# Redesigning an antibody Fv against ribosomal protein bS16

The target was small ribosomal subunit protein bS16 from the Patescibacteria group.

Target sequence: MSASIRLSMMGKKKQPIFRIVVSETRYKRDGRPAAILGTYNPNITPPKLSLDKEAFEKWVKRGAIISDGLRKILPASPKRGEPEKNI

Starting heavy and light chains, each numbered sequentially: VH: QVQLLESGGKLVKPGGSLRLSCAASGFTFSDKEMIWIRQAPGKGLEWISYINKDGSTTIYADSLMGRFTISRDNAKNSLYLQMNSLRTEDTAVYYCARLTSILYTNGLEFPILKHWGQGTLVTVSS VL: DIVMTQSPLSLPVTPGEPASISCRSSQSLVDKDGVNLLEWYLQKPGQSPQLLIYLADNRNSGVPDRFSGSGSGTDFTLKISRVEAEDAGVYYCMQALQFPYTFGGGTKVEIK

Co-folded model of the target and the binder:
């Protein structure tokens, strides 16, 4: 229970862009993230998401808590894009 | 923490055979697609082979002319490249690499080639 | 096979100056979902390649923000806004649209 994965705002106030970060409670003093896993840009359609799935899953397995904001934007059943060689 | 370590590279005469190994650690090997890539000395990168998670699908560069076989042993966390009928143009550093999933826009995910081993040198010379 | 052509082949750069590397593919790298399947790599001397950019314009974790990718279809660009000594090496683009994956011929960035 010492870490969370959350959206961290960056960019302009009118057009915020988010980093997807791991925040550890014991290092919260200076606000620096323990890891940066991806980005989220809600300013375009469709909103742009880019997240390292392996790193995300590793942190969750270590007990990191997914914030409600991040949980809302994550796909439930992502589809595999190219290149597809599904034999 | 992800580690890929190639081994087995050595000097071999033309027409010879050699088996390369890649030991994987720090991840669930059986969940990952794997690739061999080579680089001739002073030259660029060449993709040579792909294998899916359970080994049921393999794909090879046409330049190999059927001389190489990619395989895996998921119980041993190991990837292999069997090289037969070696030629001087097969002289290269051979890298194993694995694909990593990126969650992306519109519920998509993509494999990207992120993790590479350190390489093992194969020299084919008389 | 999709042919990847990089330019320039060699790029001497003064530290602190920008650098730009071009990659052109023989066919569009846009997949059925509108995504450009292009990756950029840096191979520093004596090292294996390291991923810089994926899906044309997304920085890999840990890559400094002075690196940026752009372009679509058949024309792609990697820019380094202010080159540092540690950026020296050979840069490769790679298409990931279909097997066989194919690489550009490389661009050697040298610090003057």
């Amino acid at each position: 229970m010492s870490a969370s994965i959350r959206l961290s705002m960056m960019g302009k106030k009118k057009q915020p862009i988010f980093r997807i970060v791991v925040s550890e409670t014991r290092y919260k003093r200076d606000g620096r993230p323990a890891a940066i896993l991806g980005t989220y840009n809600p300013n375009i359609t469709p909103p742009k998401l880019s997240l390292d799935k392996e790193a995300f899953e590793k942190w969750v397995k270590r007990g990191a808590i997914i914030s409600d904001g991040l949980r809302k934007i994550l796909p439930a059943s992502p589809k595999r894009g190219e290149p597809e060689k599904n034999i | 923490q992800v580690q890929l370590l190639e081994s087995g590279g050595k000097l071999v005469k033309p027409g010879g055979s050699l088996r390369l190994s890649c030991a994987a650690s720090g991840f669930t090997f059986s969940d990952k697609e794997m690739i061999w890539i080579r680089q001739a000395p002073g030259k660029g990168l060449e993709w040579i082979s792909y294998i899916n998670k359970d080994g049921s699908t393999t794909i090879y560069a046409d330049s190999l002319m059927g001389r190489f076989t990619i395989s895996r042993d998921n119980a041993k966390n190991s990837l292999y490249l069997q090289m037969n009928s070696l030629r001087t143009e097969d002289t290269a550093v051979y890298y194993c690499a694995r694909l990593t999933s990126i969650l992306y826009t519109n519920g998509l995910e993509f494999p990207i080639l992120k993790h590479w081993g350190q390489g093992t040198l194969v020299t084919v010379s008389s | 096979d999709i042919v990847m052509t990089q330019s320039p082949l060699s790029l001497p750069v003064t530290p602190g100056e920008p650098a730009s590397i071009s990659c052109r593919s023989s066919q569009s790298l846009v997949d059925k979902d509108g995504v450009n399947l292009l990756e950029w790599y840096l191979q520093k001397p004596g090292q294996s390649p390291q991923l810089l950019i994926y899906l044309a314009d997304n920085r890999n974790s840990g890559v400094p923000d002075r690196f940026s990718g752009s372009g679509s279809g058949t024309d792609f660009t990697l820019k380094i806004s202010r080159v540092e000594a540690e950026d020296a090496g050979v840069y490769y683009c790679m298409q990931a649209l279909q097997f066989p994956y194919t690489f550009g011929g490389g661009t050697k960035v040298e610090i003057k």

All structures and binding outcomes here were computed, and none was checked by experiment.

## Round 1: heavy E109L and light F99Y

Heavy E109, in CDR-H3, formed a salt bridge with target K53, lay against P78 and made backbone hydrogen bonds with K79 and G81. Light F99, in CDR-L3, rested on target P83. Modelling placed the double mutant below the starting design, which remained the incumbent.

The variant had no reliable pose. Leucine cannot form a salt bridge, making that loss a plausible cause, but the new tyrosine hydroxyl could also have mattered.

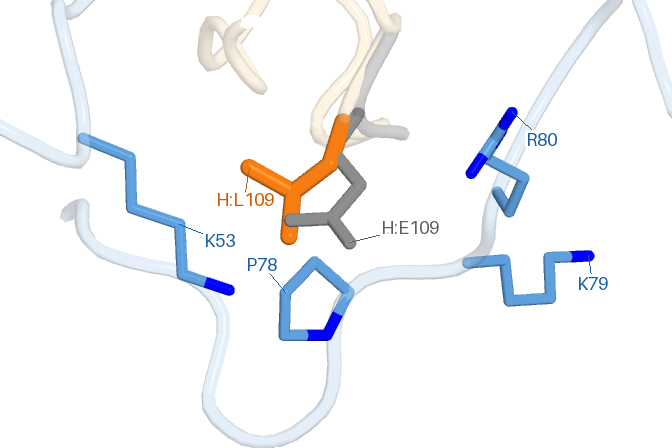
Heavy E109L is overlaid on the earlier pose near target K53, P78, K79 and R80, with the old side chain gray, the new one orange and target residues blue. These views use one predicted model apiece and draw its polar contacts as dashes; the discussion ignores those that don't recur across predictions.

## Round 2: heavy R98K and light L97K

Heavy R98, in CDR-H3, formed a salt bridge with target E54, while light L97, in CDR-L3, leaned on target E82. Predicted binding was greatly enhanced, and this pair became part of the incumbent.

Heavy K98 kept the salt bridge, and heavy T100 and S101 gained contacts with the same helical glutamate. Light K97 made a backbone hydrogen bond with target E84. There were apparent costs: light D31 and L37 left target E82, and heavy E33 came near its like charge. A lysine may suit this acidic stretch better than leucine, although neither mutation was tested alone.

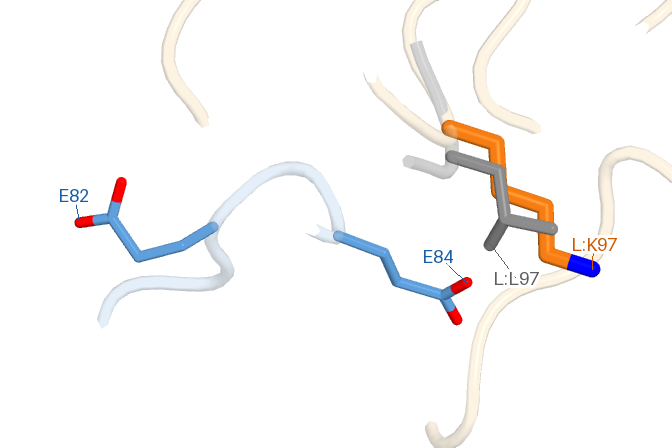
Light L97K is shown with target E82 and E84.

## Round 3: heavy L103M

Heavy L103, in CDR-H3, paired its backbone with target L51 and nestled its side chain against L51, P75 and P78. In silico, the methionine variant's affinity fell far below the incumbent's.

Methionine kept those contacts and also reached target L49 and K53, so the contacts did not explain the drop. Perhaps compact, branched leucine fitted this hydrophobic patch better than a longer, more flexible chain.

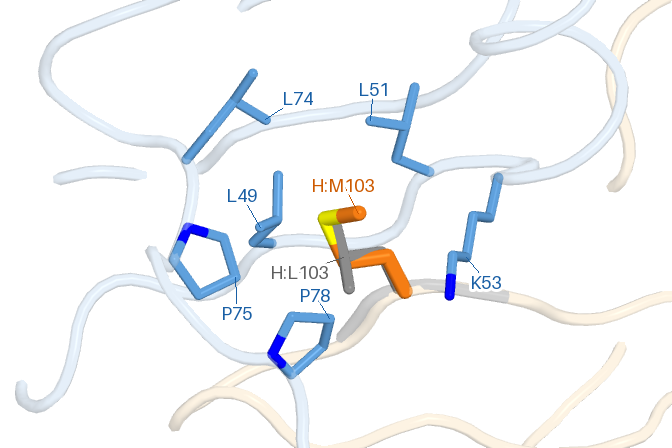
Heavy L103M is shown among target L49, L51, K53, L74, P75 and P78.

## Round 4: heavy F110Y and light Y101T

Heavy F110, in CDR-H3, lay against target G81, and light Y101, in CDR-L3, against target P83. With both mutations, the modelled complex seemed far more loosely bound, and they were discarded.

No dependable pose emerged. Aromatic rings pack well against proline, and threonine would give up most of that surface. The extra hydroxyl at heavy 110 might equally have disturbed the loop.

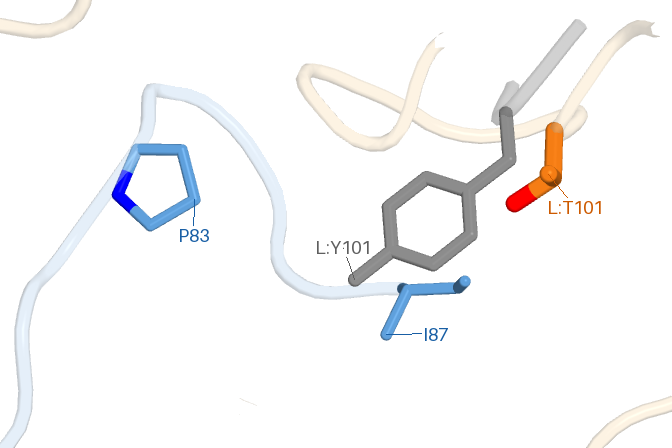
Light Y101T is shown with target P83 and I87.

## Round 5: light A96Y

Light A96, in CDR-L3, only grazed target P83. The prediction placed the tyrosine variant below the incumbent.

The ring did settle against P83, as did light L37, and heavy K32 gained a salt bridge with target E54. However, light Q98 lost target E84 and heavy I59 lost target K85. The added bulk may have displaced this end of the target.

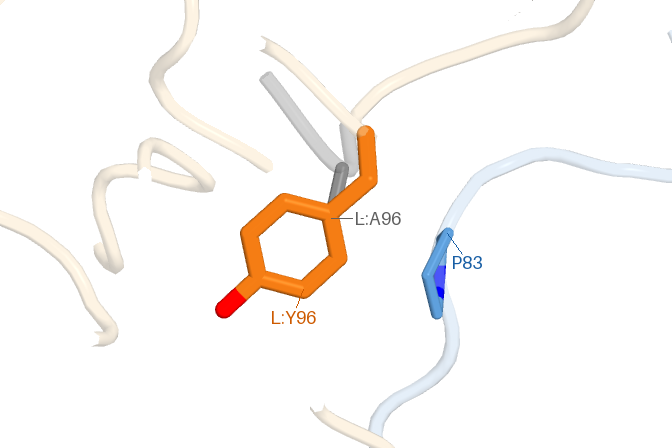
Light A96Y is shown beside target P83.

## Round 6: light Y54V

Light Y54, a framework residue, hydrogen-bonded to S50 on a target strand. Replacing it with valine impaired predicted binding, so tyrosine stayed.

Valine made no lasting target contact. Heavy I102 also came away from target L51 and D52, and a hydrogen bond to target E54 passed from heavy S101 to T100. The cost may therefore have come from a shift in CDR-H3.

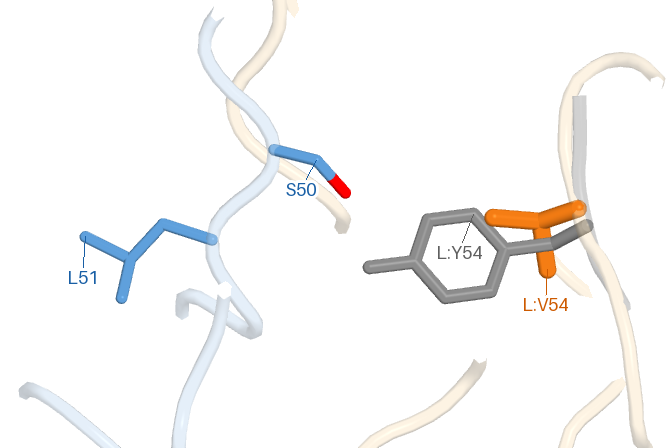
Light Y54V is shown with target S50 and L51.

## Round 7: light D33Q

Light D33, in CDR-L1, had no consistent contact with the target. The glutamine variant's computed affinity improved over the incumbent's, and the mutation was carried forward.

Glutamine just brushed target K79, and light K32 no longer sat close to that like charge. Relief of repulsion may have helped, but the same relief appeared in rounds 3 and 5 without an overall gain, so the cause remained uncertain.

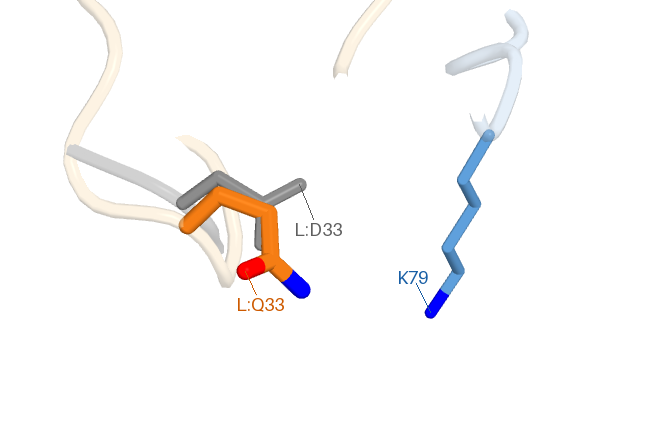
Light D33Q is shown near target K79.

## Round 8: heavy L103Y

In the current incumbent, heavy L103 touched target L51, K53, P75 and P78. With tyrosine there, the complex was predicted to be far more loosely bound, and leucine was retained.

Tyrosine kept all those partners and the backbone bond to L51, while light N58 lost a hydrogen bond to target S50. As with methionine, touching the same residues was not enough. The patch probably suited leucine's shape better than a large, flat ring.

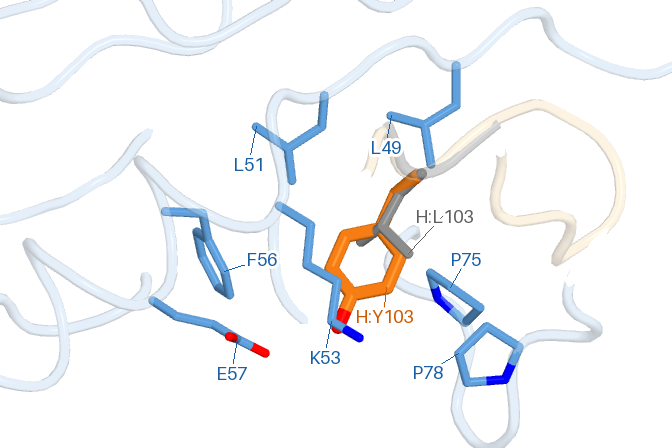
Heavy L103Y is shown among target L49, L51, K53, F56, E57, P75 and P78.

## Round 9: light L37R

Light L37, in CDR-L1, had lost its hold on target E82 in round 2 and now had no stable partner. Modelling put the arginine variant above the incumbent, which it replaced.

Arginine hydrogen-bonded to the backbone of target G81. A long polar side chain probably suited the exposed backbone and nearby glutamates better than leucine, though this round could not show whether the bond itself was responsible.

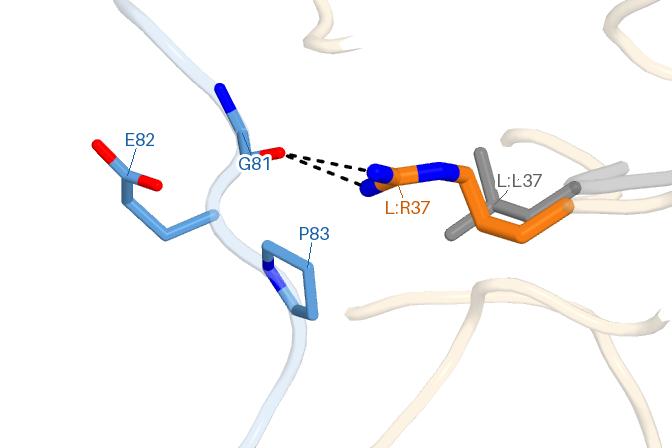
Light L37R is shown with target G81, E82 and P83.

## Round 10: light R37H and light Q98E

Light R37 held the new bond to target G81, and light Q98, in CDR-L3, lay against target E84 and N86. Changing both severely impaired predicted binding, and neither mutation was kept.

Histidine rested on target P83 instead, the glutamate had no settled contact, and light K97 lost its backbone bond with target E84. Removing a positive charge and adding a negative one probably suited this acidic loop poorly, but the two effects could not be separated.

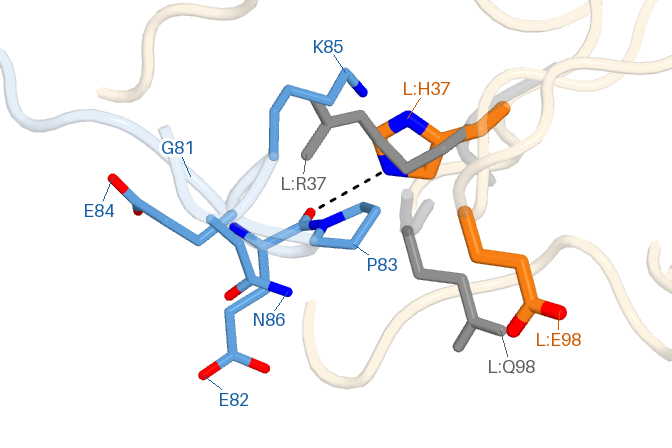
Light R37H and Q98E are shown along the target stretch from G81 to N86.

## Round 11: heavy E109P

Heavy E109 still had its salt bridge with target K53 and its backbone bonds with K79 and G81, and it also touched P78 and R80. In silico, affinity declined steeply with proline, leaving the incumbent unchanged.

As in round 1, the variant could not be placed with confidence. Proline removes the charge, lacks the amide hydrogen used in strand pairing and restricts the backbone. Any of these could have undone this anchor.

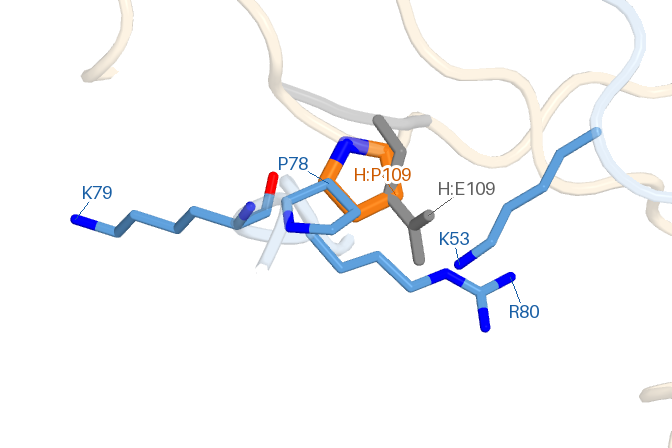
Heavy E109P is overlaid on the earlier pose near target K53, P78, K79 and R80.

## Round 12: light A96V

Light A96 remained at the edge of target P83. With valine, the modelled complex seemed more loosely bound, so alanine stayed.

Valine touched P83 just as faintly. Light F99 gained contacts with target K85 and N86, and heavy Y104 with target S50, so the contacts offered no explanation. Together with round 5, this suggested that CDR-L3 preferred a small residue here.

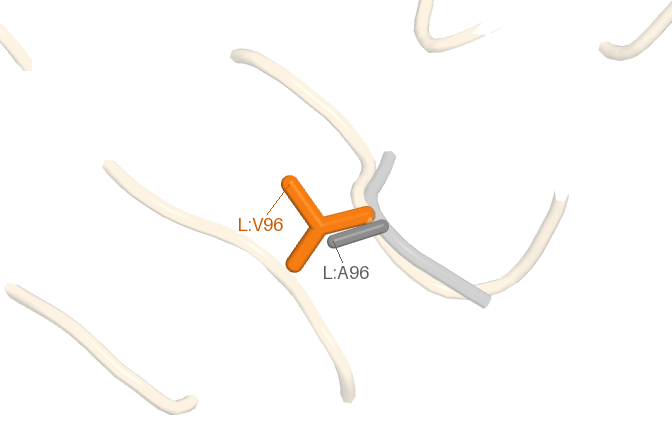
Light A96V is shown with no target residue close enough to be drawn.

## Round 13: light Y54S

Light Y54 continued to hydrogen-bond to target S50. The prediction placed the serine variant roughly level with the incumbent, and it was not adopted.

Serine did not reach the target consistently, and light N58 lost its hydrogen bond to target K48. The tyrosine's bond was thus apparently dispensable. This supported the idea that valine's cost in round 6 came from disturbing CDR-H3, whose I102 lost no contacts this time.

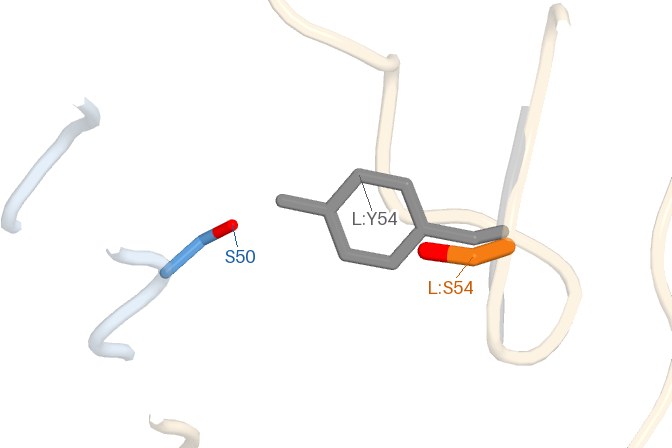
Light Y54S is shown near target S50.

## Round 14: heavy L103S and light Y54L

Heavy L103 sat against target L49, L51, P75 and P78, while light Y54 bonded to target S50. Together the mutations greatly impaired predicted binding, and the incumbent stood.

Serine kept its backbone bond and packing with L51 but lost the rest of the patch. The leucine at light 54 hardly reached S50, and light N58 again lost target K48. Lost hydrophobic packing was a likely contributor, although light Y54L may have added its own cost.

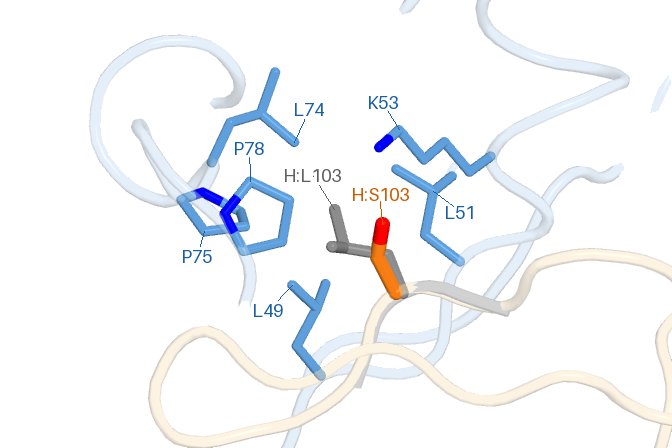
Heavy L103S is shown among target L49, L51, K53, L74, P75 and P78.

## Round 15: heavy G107A and light N58S

Heavy G107, in CDR-H3, made a backbone hydrogen bond with target K79, and light N58, in CDR-L2, hydrogen-bonded to target K48. The variant's computed affinity was about on par with the incumbent's, and neither change was carried forward.

Both bonds survived, and the alanine added a contact with target P75. These modest substitutions appeared tolerable as a pair, probably because each preserved its position's role.

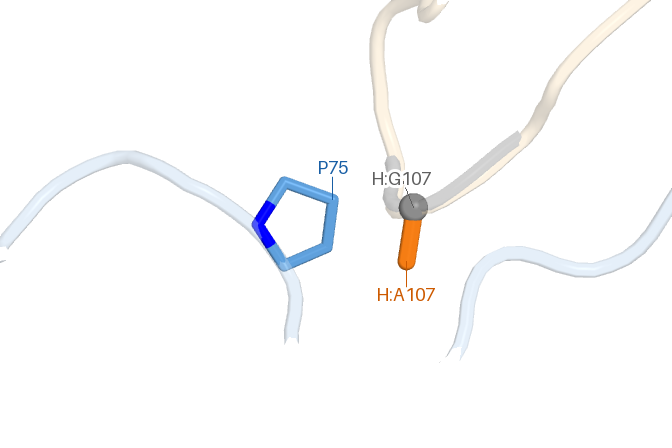
Heavy G107A is shown beside target P75.

## Round 16: light R37Q

Light R37 reached the backbone of target G81. With glutamine, the modelled complex seemed about as tightly bound, and arginine stayed in place.

Glutamine had no persistent target contact, so neither the hydrogen bond nor the positive charge appeared essential. The gain in round 9 may have come mainly from replacing leucine with a flexible polar residue.

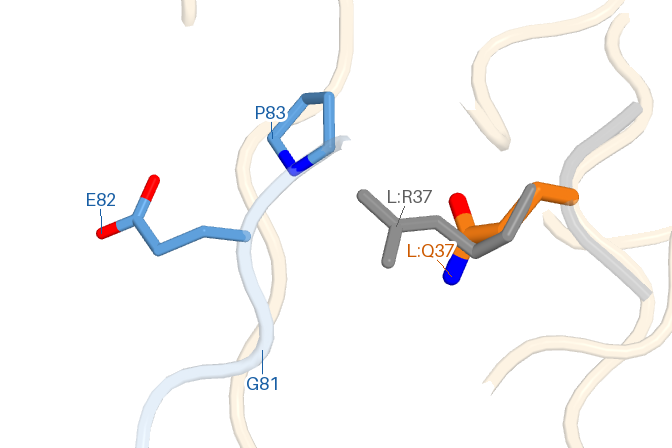
Light R37Q is shown with target G81, E82 and P83.

## Round 17: light A96Y

Light A96, still skimming target P83, was again changed to tyrosine, now alongside light Q33 and R37. Modelling placed this variant far below the incumbent.

This time the ring scarcely touched P83. Heavy K32 again gained a salt bridge with target E54, and the contacts did not account for the decline. Crowding within the binder was one possibility, consistent with the results for both larger residues tried here.

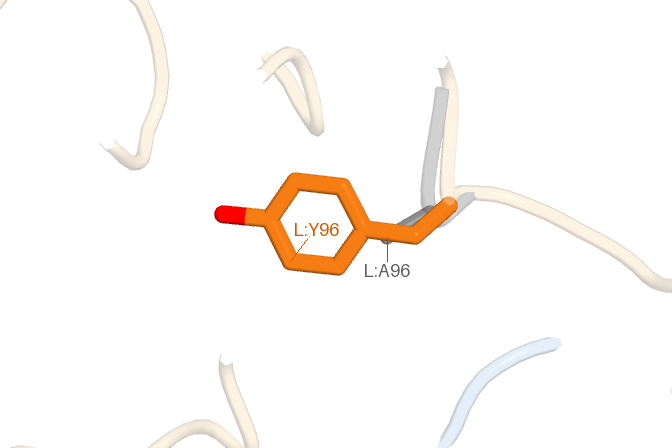
Light A96Y is shown with no target residue within drawing range.

## Round 18: light R37F

Phenylalanine replaced light R37, the hydrogen-bond partner of target G81. A large impairment of predicted binding followed, and the incumbent was retained.

The variant had no trustworthy pose. A rigid hydrophobic ring probably fitted poorly beside the polar target loop. This agreed with arginine and glutamine faring better than leucine, and with the poor showing of the histidine double mutant.

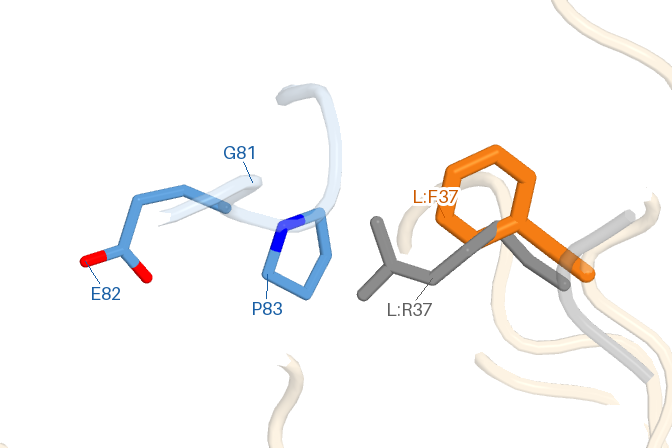
Light R37F is overlaid on the earlier pose near target G81, E82 and P83.

## The resulting design

The best design was the incumbent from round 9, carrying heavy R98K and light D33Q, L37R and L97K. It had a confidently modelled interface and was predicted to bind far better than the start.

Its sequence: VH: QVQLLESGGKLVKPGGSLRLSCAASGFTFSDKEMIWIRQAPGKGLEWISYINKDGSTTIYADSLMGRFTISRDNAKNSLYLQMNSLRTEDTAVYYCAKLTSILYTNGLEFPILKHWGQGTLVTVSS VL: DIVMTQSPLSLPVTPGEPASISCRSSQSLVDKQGVNRLEWYLQKPGQSPQLLIYLADNRNSGVPDRFSGSGSGTDFTLKISRVEAEDAGVYYCMQAKQFPYTFGGGTKVEIK

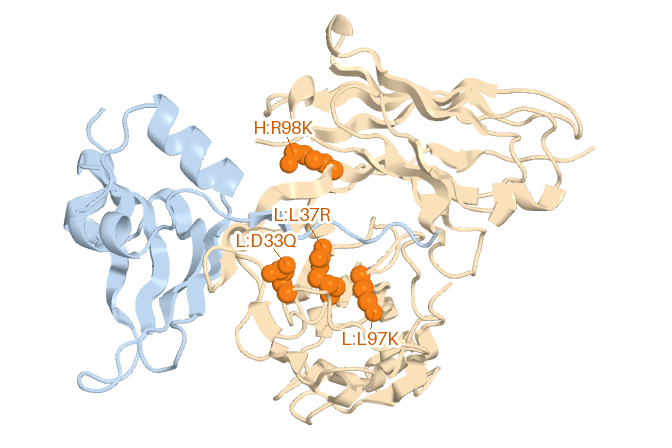
The whole complex is shown with the target pale blue, the binder pale orange and side chains that differ from the start as orange spheres.

## What this target wants from a binder

The predictions favored a CDR-H3 that paired its backbone with two target segments: heavy S101, L103 and T105 with target K53, L51 and L49, and heavy G107 and E109 with target K79 and G81. Leucine at heavy 103 best suited the patch of target L49, L51, P75 and P78, where methionine, tyrosine and a serine-containing double mutant all fared much worse.

Complementary charges surrounded this core. Heavy E109 met target K53, heavy K98 met E54, heavy K114 met D52, heavy E33 met R80, and light D57 met K48. Only heavy 109 was tested with its charge removed, and both such variants lost a reliable pose.

Along the target's acidic loop from E82 to N86, the predictions favored a flexible polar residue at light 37 and a small one at light 96. Lysine at light 97, glutamine at light 98 and the aromatics at heavy 110 and light 99 and 101 also belonged to the best design, though they were only tested in pairs. Nearby, glutamine was preferred to aspartate at light 33, and farther along the interface light 54 accepted tyrosine or serine.

The changes to avoid, on these predictions, were proline at heavy 109, replacements for heavy L103, bulk at light 96, phenylalanine at light 37, valine at light 54 and, less certainly, an acidic residue at light 98.